# Minibinder design against Redox-active disulfide protein 2

The target is Redox-active disulfide protein 2 from the Parcubacteria group, or possibly one domain of it.

Target sequence: MKIEVIGSGCKKCSNLFELTKVVISEMGIKDAVLYSTDINKIITLGLISSPILTIDDKPILVGILPDKEKLKDIISKNI

Starting binder: SEELEEEYKFLAQILVYIAESKDFDKSADKILRLIERSGEPEEIKDIRRIVVLYMKKNKGEFLRIYNKYKGDRKKIIDEYEKIVIEVVKANQ

Predicted starting complex, target first:
């Protein structure tokens, strides 16, 4: 399972990345959380928003930084 | 502001994407289509539109959007115009 945060390198993007690592760890998921600043990935997905969270290249969160409980709920529904 | 700084970073990356493409007009048009489809607030969409339209030298649509934001919101648009100018200089 490929878990990736894609963003512009901004604070919201790094906060999502750190929060995603926390949530993935708490859920007992052993896959690494990747971080990319390659905007071409966002555009290839047909999006123009940052940050993006993907699971197996499927965008599950677009352009927002949720709180921990909401992020956990979103991830659980998409794995 | 923090929100404005984040938008600056993202706009700069969009400009680089367009500037580095093999087909400038096609890439700019693709970005405009993505902006239209996005769920961003209309003000954010307009900031992004104005940057891309400036690169395309589409003065008519640029002025139409620019004139929507007289007063305080115009200050925000003026700041993004400065970013566009700096990026254009950097890619010459």
């Amino acid at each position: 399972m490929k878990i990736e945060v894609i963003g512009s390198g901004c604070k919201k993007c790094s906060n999502l990345f750190e929060l995603t690592k926390v949530v993935i760890s708490e859920m007992g998921i052993k896959d690494a959380v990747l971080y990319s600043t390659d905007i071409n990935k966002i555009i290839t997905l047909g999006l123009i928003s940052s940050p993006i969270l993907t699971i197996d290249d499927k965008p599950i969160l677009v352009g927002i930084l949720p709180d921990k409980e909401k992020l956990k709920d979103i991830i659980s529904k998409n794995i | 502001s923090e929100e404005l700084e984040e938008e600056y970073k993202f706009l700069a990356q969009i400009l680089v994407y367009i500037a580095e493409s093999k087909d400038f007009d096609k890439s700019a048009d693709k970005i405009l289509r993505l902006i239209e489809r996005s769920g961003e607030p209309e003000e954010i969409k307009d900031i992004r539109r104005i940057v891309v339209l400036y690169m395309k030298k589409n003065k008519g649509e640029f002025l139409r959007i620019y004139n929507k934001y007289k007063g305080d919101r115009k200050k925000i648009i003026d700041e993004y115009e400065k970013i566009v100018i700096e990026v254009v200089k950097a890619n010459q």

All structures and binding outcomes here are computer predictions, not measurements.

## I31F

In summary, I31F moves predicted binding to the target downward. Binder Ile31, in helix 2, rests against Ile43 in a target helix, and with phenylalanine in its place the model finds no reliable binding arrangement. Both side chains are hydrophobic, so the likely problem is shape: a broad, rigid ring may not fit where the smaller branched chain does. The starting binder remains the working design.

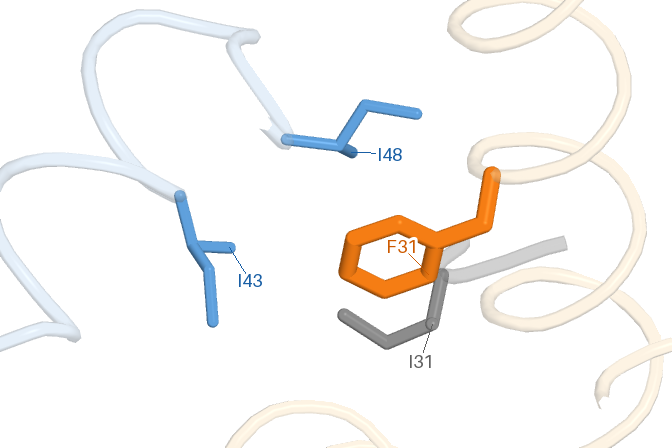
I31F beside target Ile43 and Ile48, with the old side chain in gray, the new one in orange and target residues in blue. These views use one predicted model apiece and draw its polar contacts as dashes; the text follows the consensus of the predictions, so the two can differ.

## L34A

The call on L34A is worse predicted binding. Binder Leu34, also in helix 2, lies against Gly46 and Ile48 in a target loop. Glycine has no side chain, which lets a leucine come close to the backbone there. Alanine is probably too short to cover this surface, and the variant cannot be placed on the target with confidence. Leu34 stays.

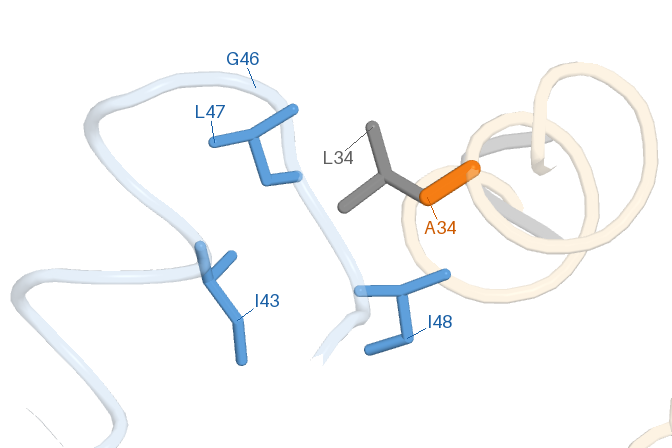
L34A laid onto the earlier design's pose, with target Ile43, Gly46, Leu47 and Ile48.

## I14T

I14T is worth a look because it is predicted to impair binding. Binder Ile14 reaches from helix 1 to target Ile48. Threonine keeps the branch near the backbone but is shorter and carries a hydroxyl, a poor partner for a hydrocarbon side chain. No dependable complex emerges, which suggests that this contact needs a fully nonpolar residue. The mutation is dropped.

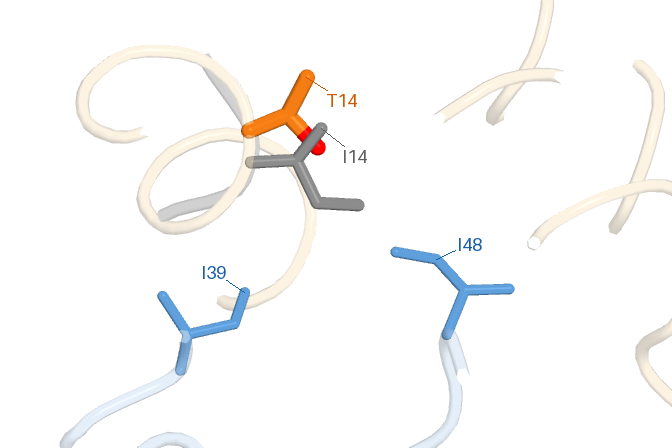
I14T laid onto the earlier design's pose, with target Ile39 and Ile48.

## D29N

Predicted binding for D29N is far better than that of the working design. Position 29 is in binder helix 2, and neither aspartate nor asparagine makes a lasting contact with the target, so the contacts do not explain the gain. The mutation removes a negative charge with little change in size, and could act indirectly through the helix or the binder's overall charge. D29N joins the working design.

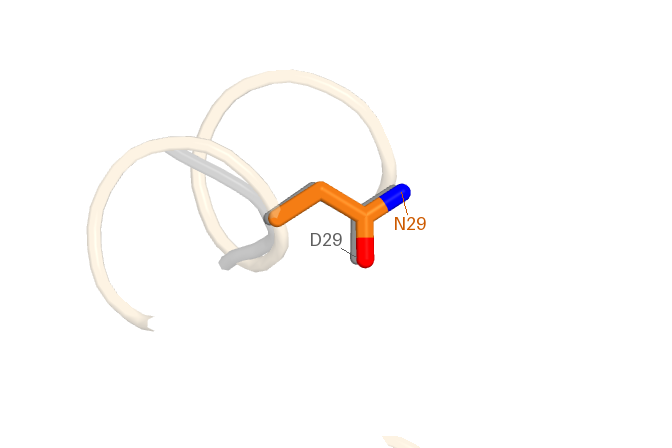
D29N, with no target residue close enough to be drawn.

## Q13H

Q13H is expected to leave the binder about as potent as the working design. Binder Gln13, in helix 1, hydrogen-bonds to the backbone of target Ser8 and leans on target Ile39. Histidine gives up the hydrogen bond but lies against both residues.

Elsewhere, binder Glu20 gains a hydrogen bond to target Asn40, while binder Phe10 loses touch with target Ser8. These gains and losses may simply cancel. The working design keeps Gln13.

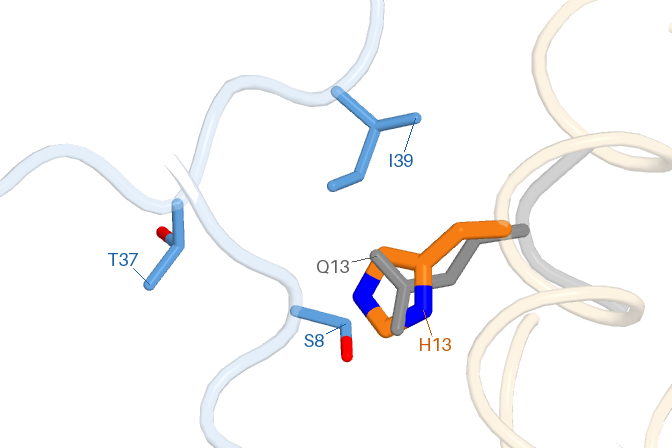
Q13H with target Ser8, Thr37 and Ile39.

## E40D

For E40D, the direction of predicted binding is upward. Binder position 40 lies in a loop, and its carboxylate hydrogen-bonds to target Ser49 both before and after the mutation. Aspartate is one carbon shorter and may hold that bond with less flexibility to give up.

A hydrogen bond also appears between binder Glu20 and target Asn40. The same bond comes with Q13H without a net benefit, so it is an uncertain explanation. E40D is carried forward alongside D29N.

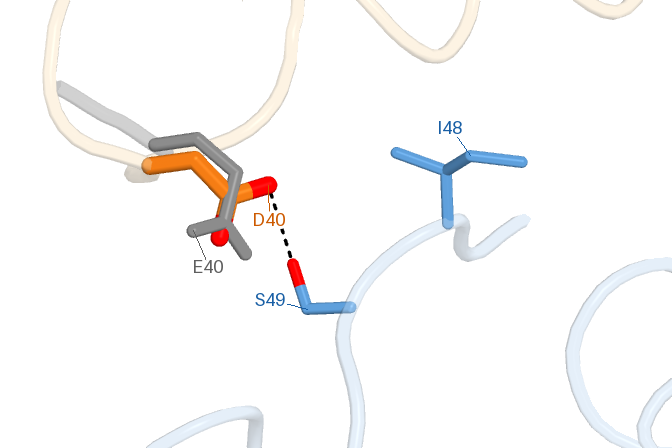
E40D with target Ile48 and Ser49.

## I31Q

I31Q comes out far worse in predicted binding. In the working design, binder Ile31 now touches both Ile43 and Ile48 of the target. Glutamine offers these nonpolar side chains an amide, which would have to shed water without finding a hydrogen-bond partner on either. The model gives no trustworthy complex. Together with I31F, this suggests that the position is sensitive to both shape and polarity, and Ile31 is retained.

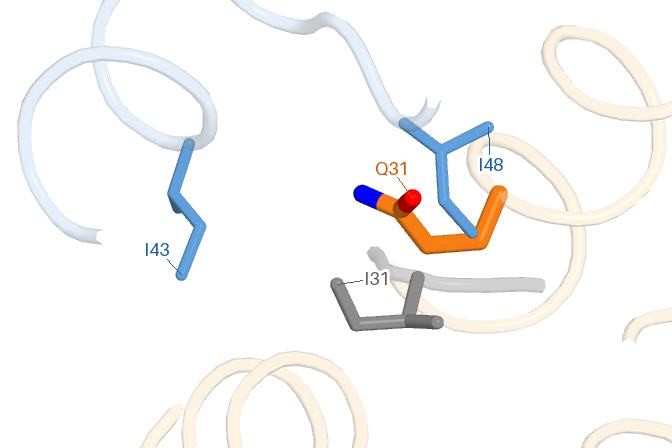
I31Q with target Ile43 and Ile48.

## K9F

K9F is of interest because it leaves predicted binding about where it was. Binder Lys9, in helix 1, has no persistent contact with the target, and phenylalanine only grazes target Ser8. So marginal a contact probably buries too little surface to matter. The variant is not adopted.

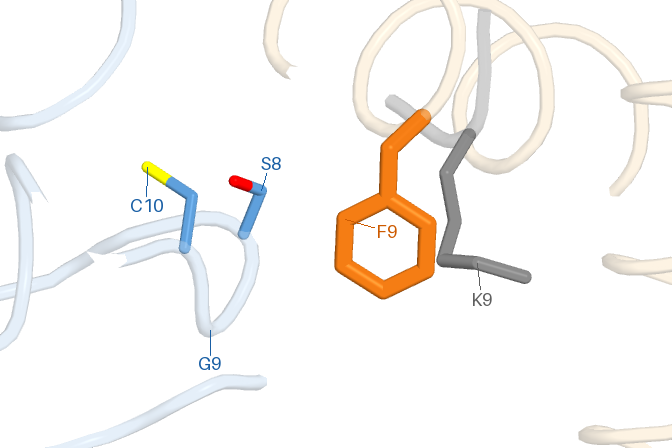
K9F with target Ser8, Gly9 and Cys10.

## R48D

Predicted binding for R48D falls below that of the working design. Binder Arg48 extends from helix 3 to hydrogen-bond with the backbone of target Ile48. Aspartate is short, has the opposite charge and cannot donate a hydrogen bond, and it makes no regular contact with the target.

The surrounding contacts rearrange too. Binder Ile14 and Ile31 lose target Ile48, and binder Asp40 loses its bond to target Ser49. Binder Ile35 and Ser38 pick up target Ile48, and binder Phe10 meets target Ser49, but these evidently do not compensate. A donor at binder position 48 may help seat the target loop. Arg48 stays in the working design.

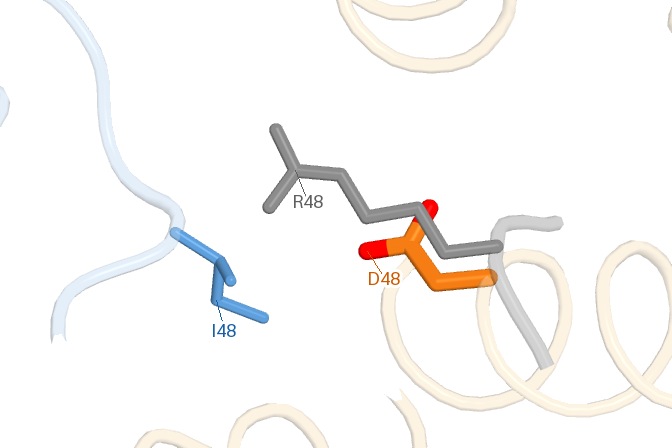
R48D with target Ile48.

## I31K

I31K is expected to make the binder far less potent than the working design. Lysine puts a positive charge where binder Ile31 meets target Ile43 and Ile48, and neither can offset the cost of burying it. Again, no convincing bound arrangement is found. With aromatic, neutral polar and charged replacements all faring worse, a compact aliphatic side chain looks like the best match, and Ile31 remains.

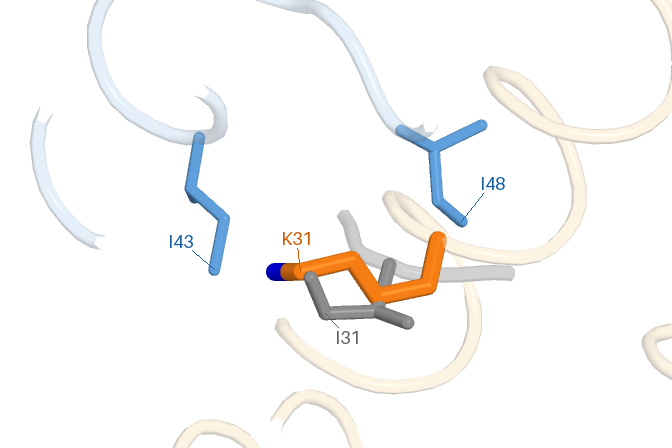
I31K with target Ile43 and Ile48.

## K9F, R48K and K70I

Taken together, K9F, R48K and K70I shift predicted binding upward. Binder Phe9 now rests on target Ser8, and binder Lys48 preserves the hydrogen bond that arginine made to the backbone of target Ile48. Binder position 70, in a loop, has no stable target contact as either lysine or isoleucine.

Binder Phe10 adds contacts with target Ile42 and Ser49, and binder Gln13 bonds to the backbone of target Ser8, while the bond from binder Glu20 to target Asn40 disappears. Helix 1 may be sitting more snugly. K9F alone made little difference, but this variant cannot assign the gain to any one mutation. All three enter the working design.

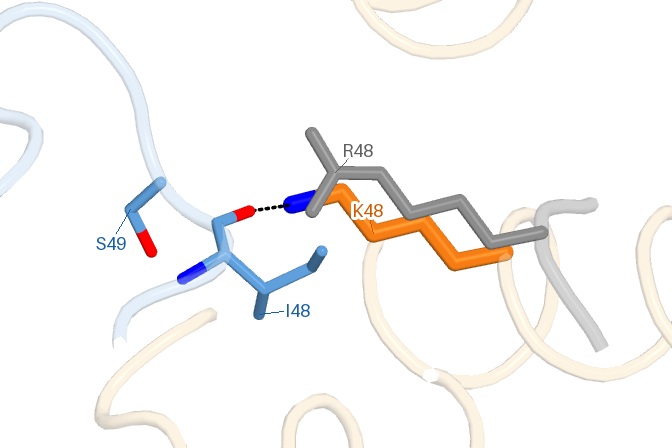
R48K with target Ile48 and Ser49.

## L34H

The verdict on L34H is far worse predicted binding. Histidine keeps the contacts of binder Leu34 with target Gly46 and Ile48, and it also touches target Ile43 and hydrogen-bonds to its backbone. Binder Gln13, meanwhile, loses target Ile39.

The added contacts do not account for the drop. One possibility is that burying a polar ring on this nonpolar surface costs more than the hydrogen bond returns. Read with L34A, the result suggests a need for both the size and the hydrophobicity of leucine, which is kept.

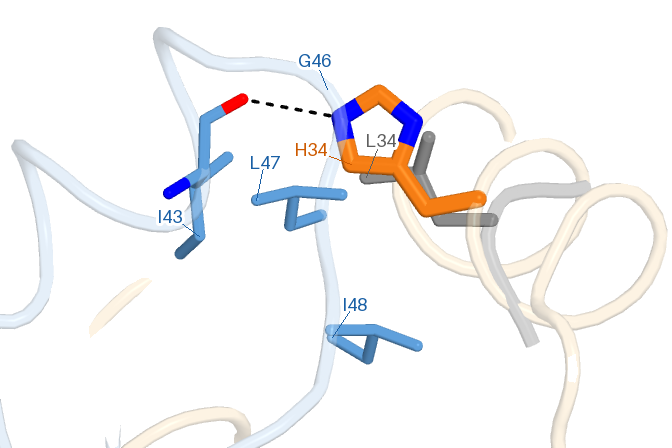
L34H with target Ile43, Gly46, Leu47 and Ile48.

## L15A, D78E and E81R

The combination of L15A, D78E and E81R merits a look because it hardly moves predicted binding. Binder position 15 is in helix 1, positions 78 and 81 are in helix 5, and none holds a contact with the target before or after. Binder Phe10 loses target Ile42, apparently at little cost. These sites seem tolerant, although opposing effects could be hidden in the group. None of the mutations is kept.

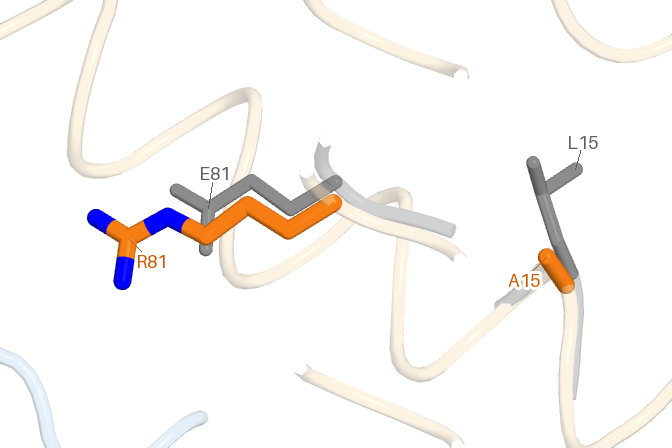
L15A and E81R, with no target residue close enough to be drawn.

## F10L

Predicted binding for F10L is about equal to that of the working design. Binder Phe10, in helix 1, spreads across target Ser8, Ile39, Ile42, Ile48, Ser49 and Ser50. The smaller leucine keeps the serines and loses the isoleucines.

Around target Ile48, binder Ser38 and Lys48 gain packing contacts while binder Ile31 loses its own. This repacking may make up for the missing ring, so an aromatic residue does not appear essential. The working design keeps Phe10.

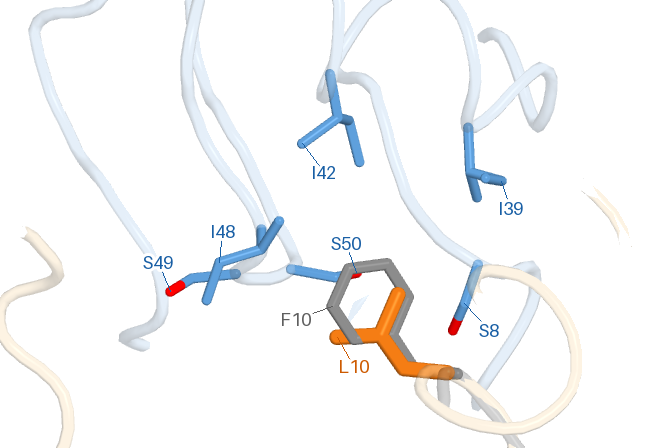
F10L with target Ser8, Ile39, Ile42, Ile48, Ser49 and Ser50.

## K48R

K48R is expected to render the binder less potent than the working design. Arginine makes the same hydrogen bond to the backbone of target Ile48, but binder Phe9 loses target Ser8 and binder Phe10 loses target Ile42. The bulkier tip of arginine may slightly alter how the binder sits.

This reversal isolates position 48 and indicates that lysine contributes to the earlier combined gain, at least alongside Phe9 and Ile70. Lys48 stays.

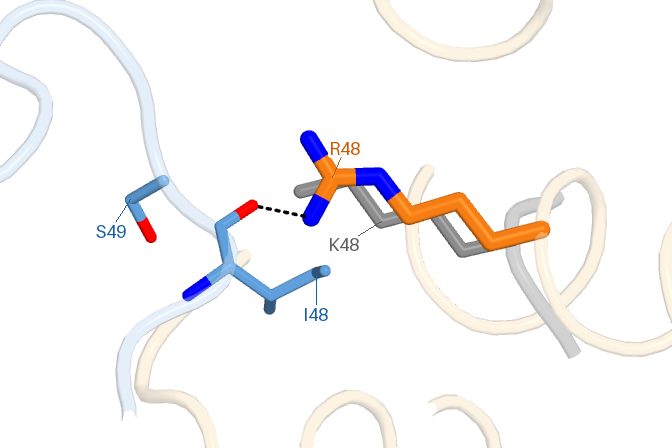
K48R with target Ile48 and Ser49.

## E6K, F10V and Y17V

With E6K, F10V and Y17V together, predicted binding heads sharply downward. All three lie in binder helix 1. Binder Glu6 touches target Cys10 and hydrogen-bonds to the backbone of target Lys11, Phe10 covers the broad patch described above, and Tyr17 lies against target Asn40 and Ile43.

The variant has no credible bound structure. Lysine cannot replace glutamate as a hydrogen-bond acceptor, and the valines offer less surface and are less suited to a helix. Any of these could contribute, and the variant does not separate them. The working design is unchanged.

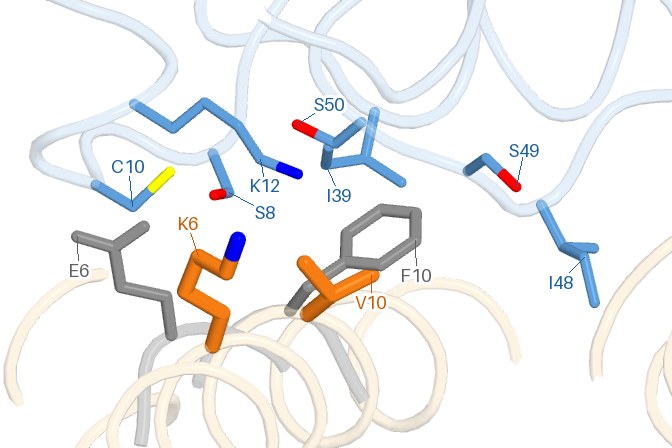
F10V and E6K with target Ser8, Cys10, Lys12, Ile39, Ile48, Ser49 and Ser50.

## Final design

The best design carries K9F, D29N, E40D, R48K and K70I. Its predicted binding is far better than that of the starting binder, and its interface is modelled with confidence.

Final sequence: SEELEEEYFFLAQILVYIAESKDFDKSANKILRLIERSGDPEEIKDIKRIVVLYMKKNKGEFLRIYNKYIGDRKKIIDEYEKIVIEVVKANQ

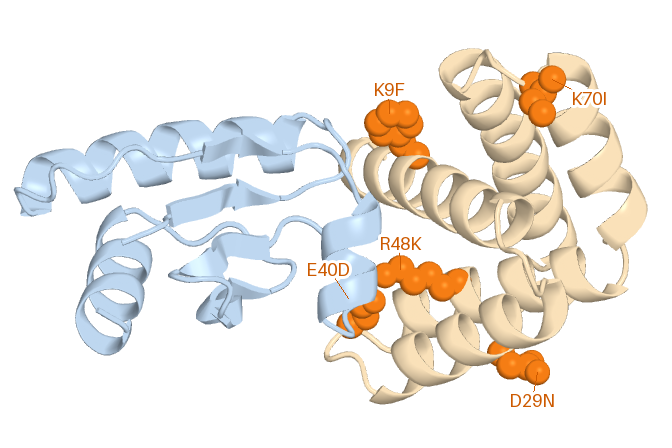
The whole final complex, with the target in pale blue, the binder in pale orange and side chains that differ from the start as orange spheres.

## What this target wants from a binder

The predictions favor aliphatic cover for target Ile43, Gly46 and Ile48, supplied by binder Ile14, Ile31, Leu34 and Ile35, the last of which is untested. Binder position 10 does about equally well with phenylalanine or leucine. Binder Phe9, Gln13 and Tyr17 extend the interface over target Ser8, Ile39, Asn40 and Ile43, and histidine is tolerated at 13.

Among the polar contacts, the predictions prefer aspartate at binder position 40 for target Ser49, and lysine over arginine at binder position 48 for the backbone of target Ile48. Binder Glu6 bonds to the backbone of target Lys11, though it is never varied alone. Asparagine at binder position 29 is strongly favored despite making no steady contact.

The predictions argue against polar or charged side chains in the aliphatic cluster, even one that adds a hydrogen bond. They also disfavor a bulky ring at binder position 31, alanine at 34, aspartate at 48, and changing Glu6, Phe10 and Tyr17 together to lysine and valines.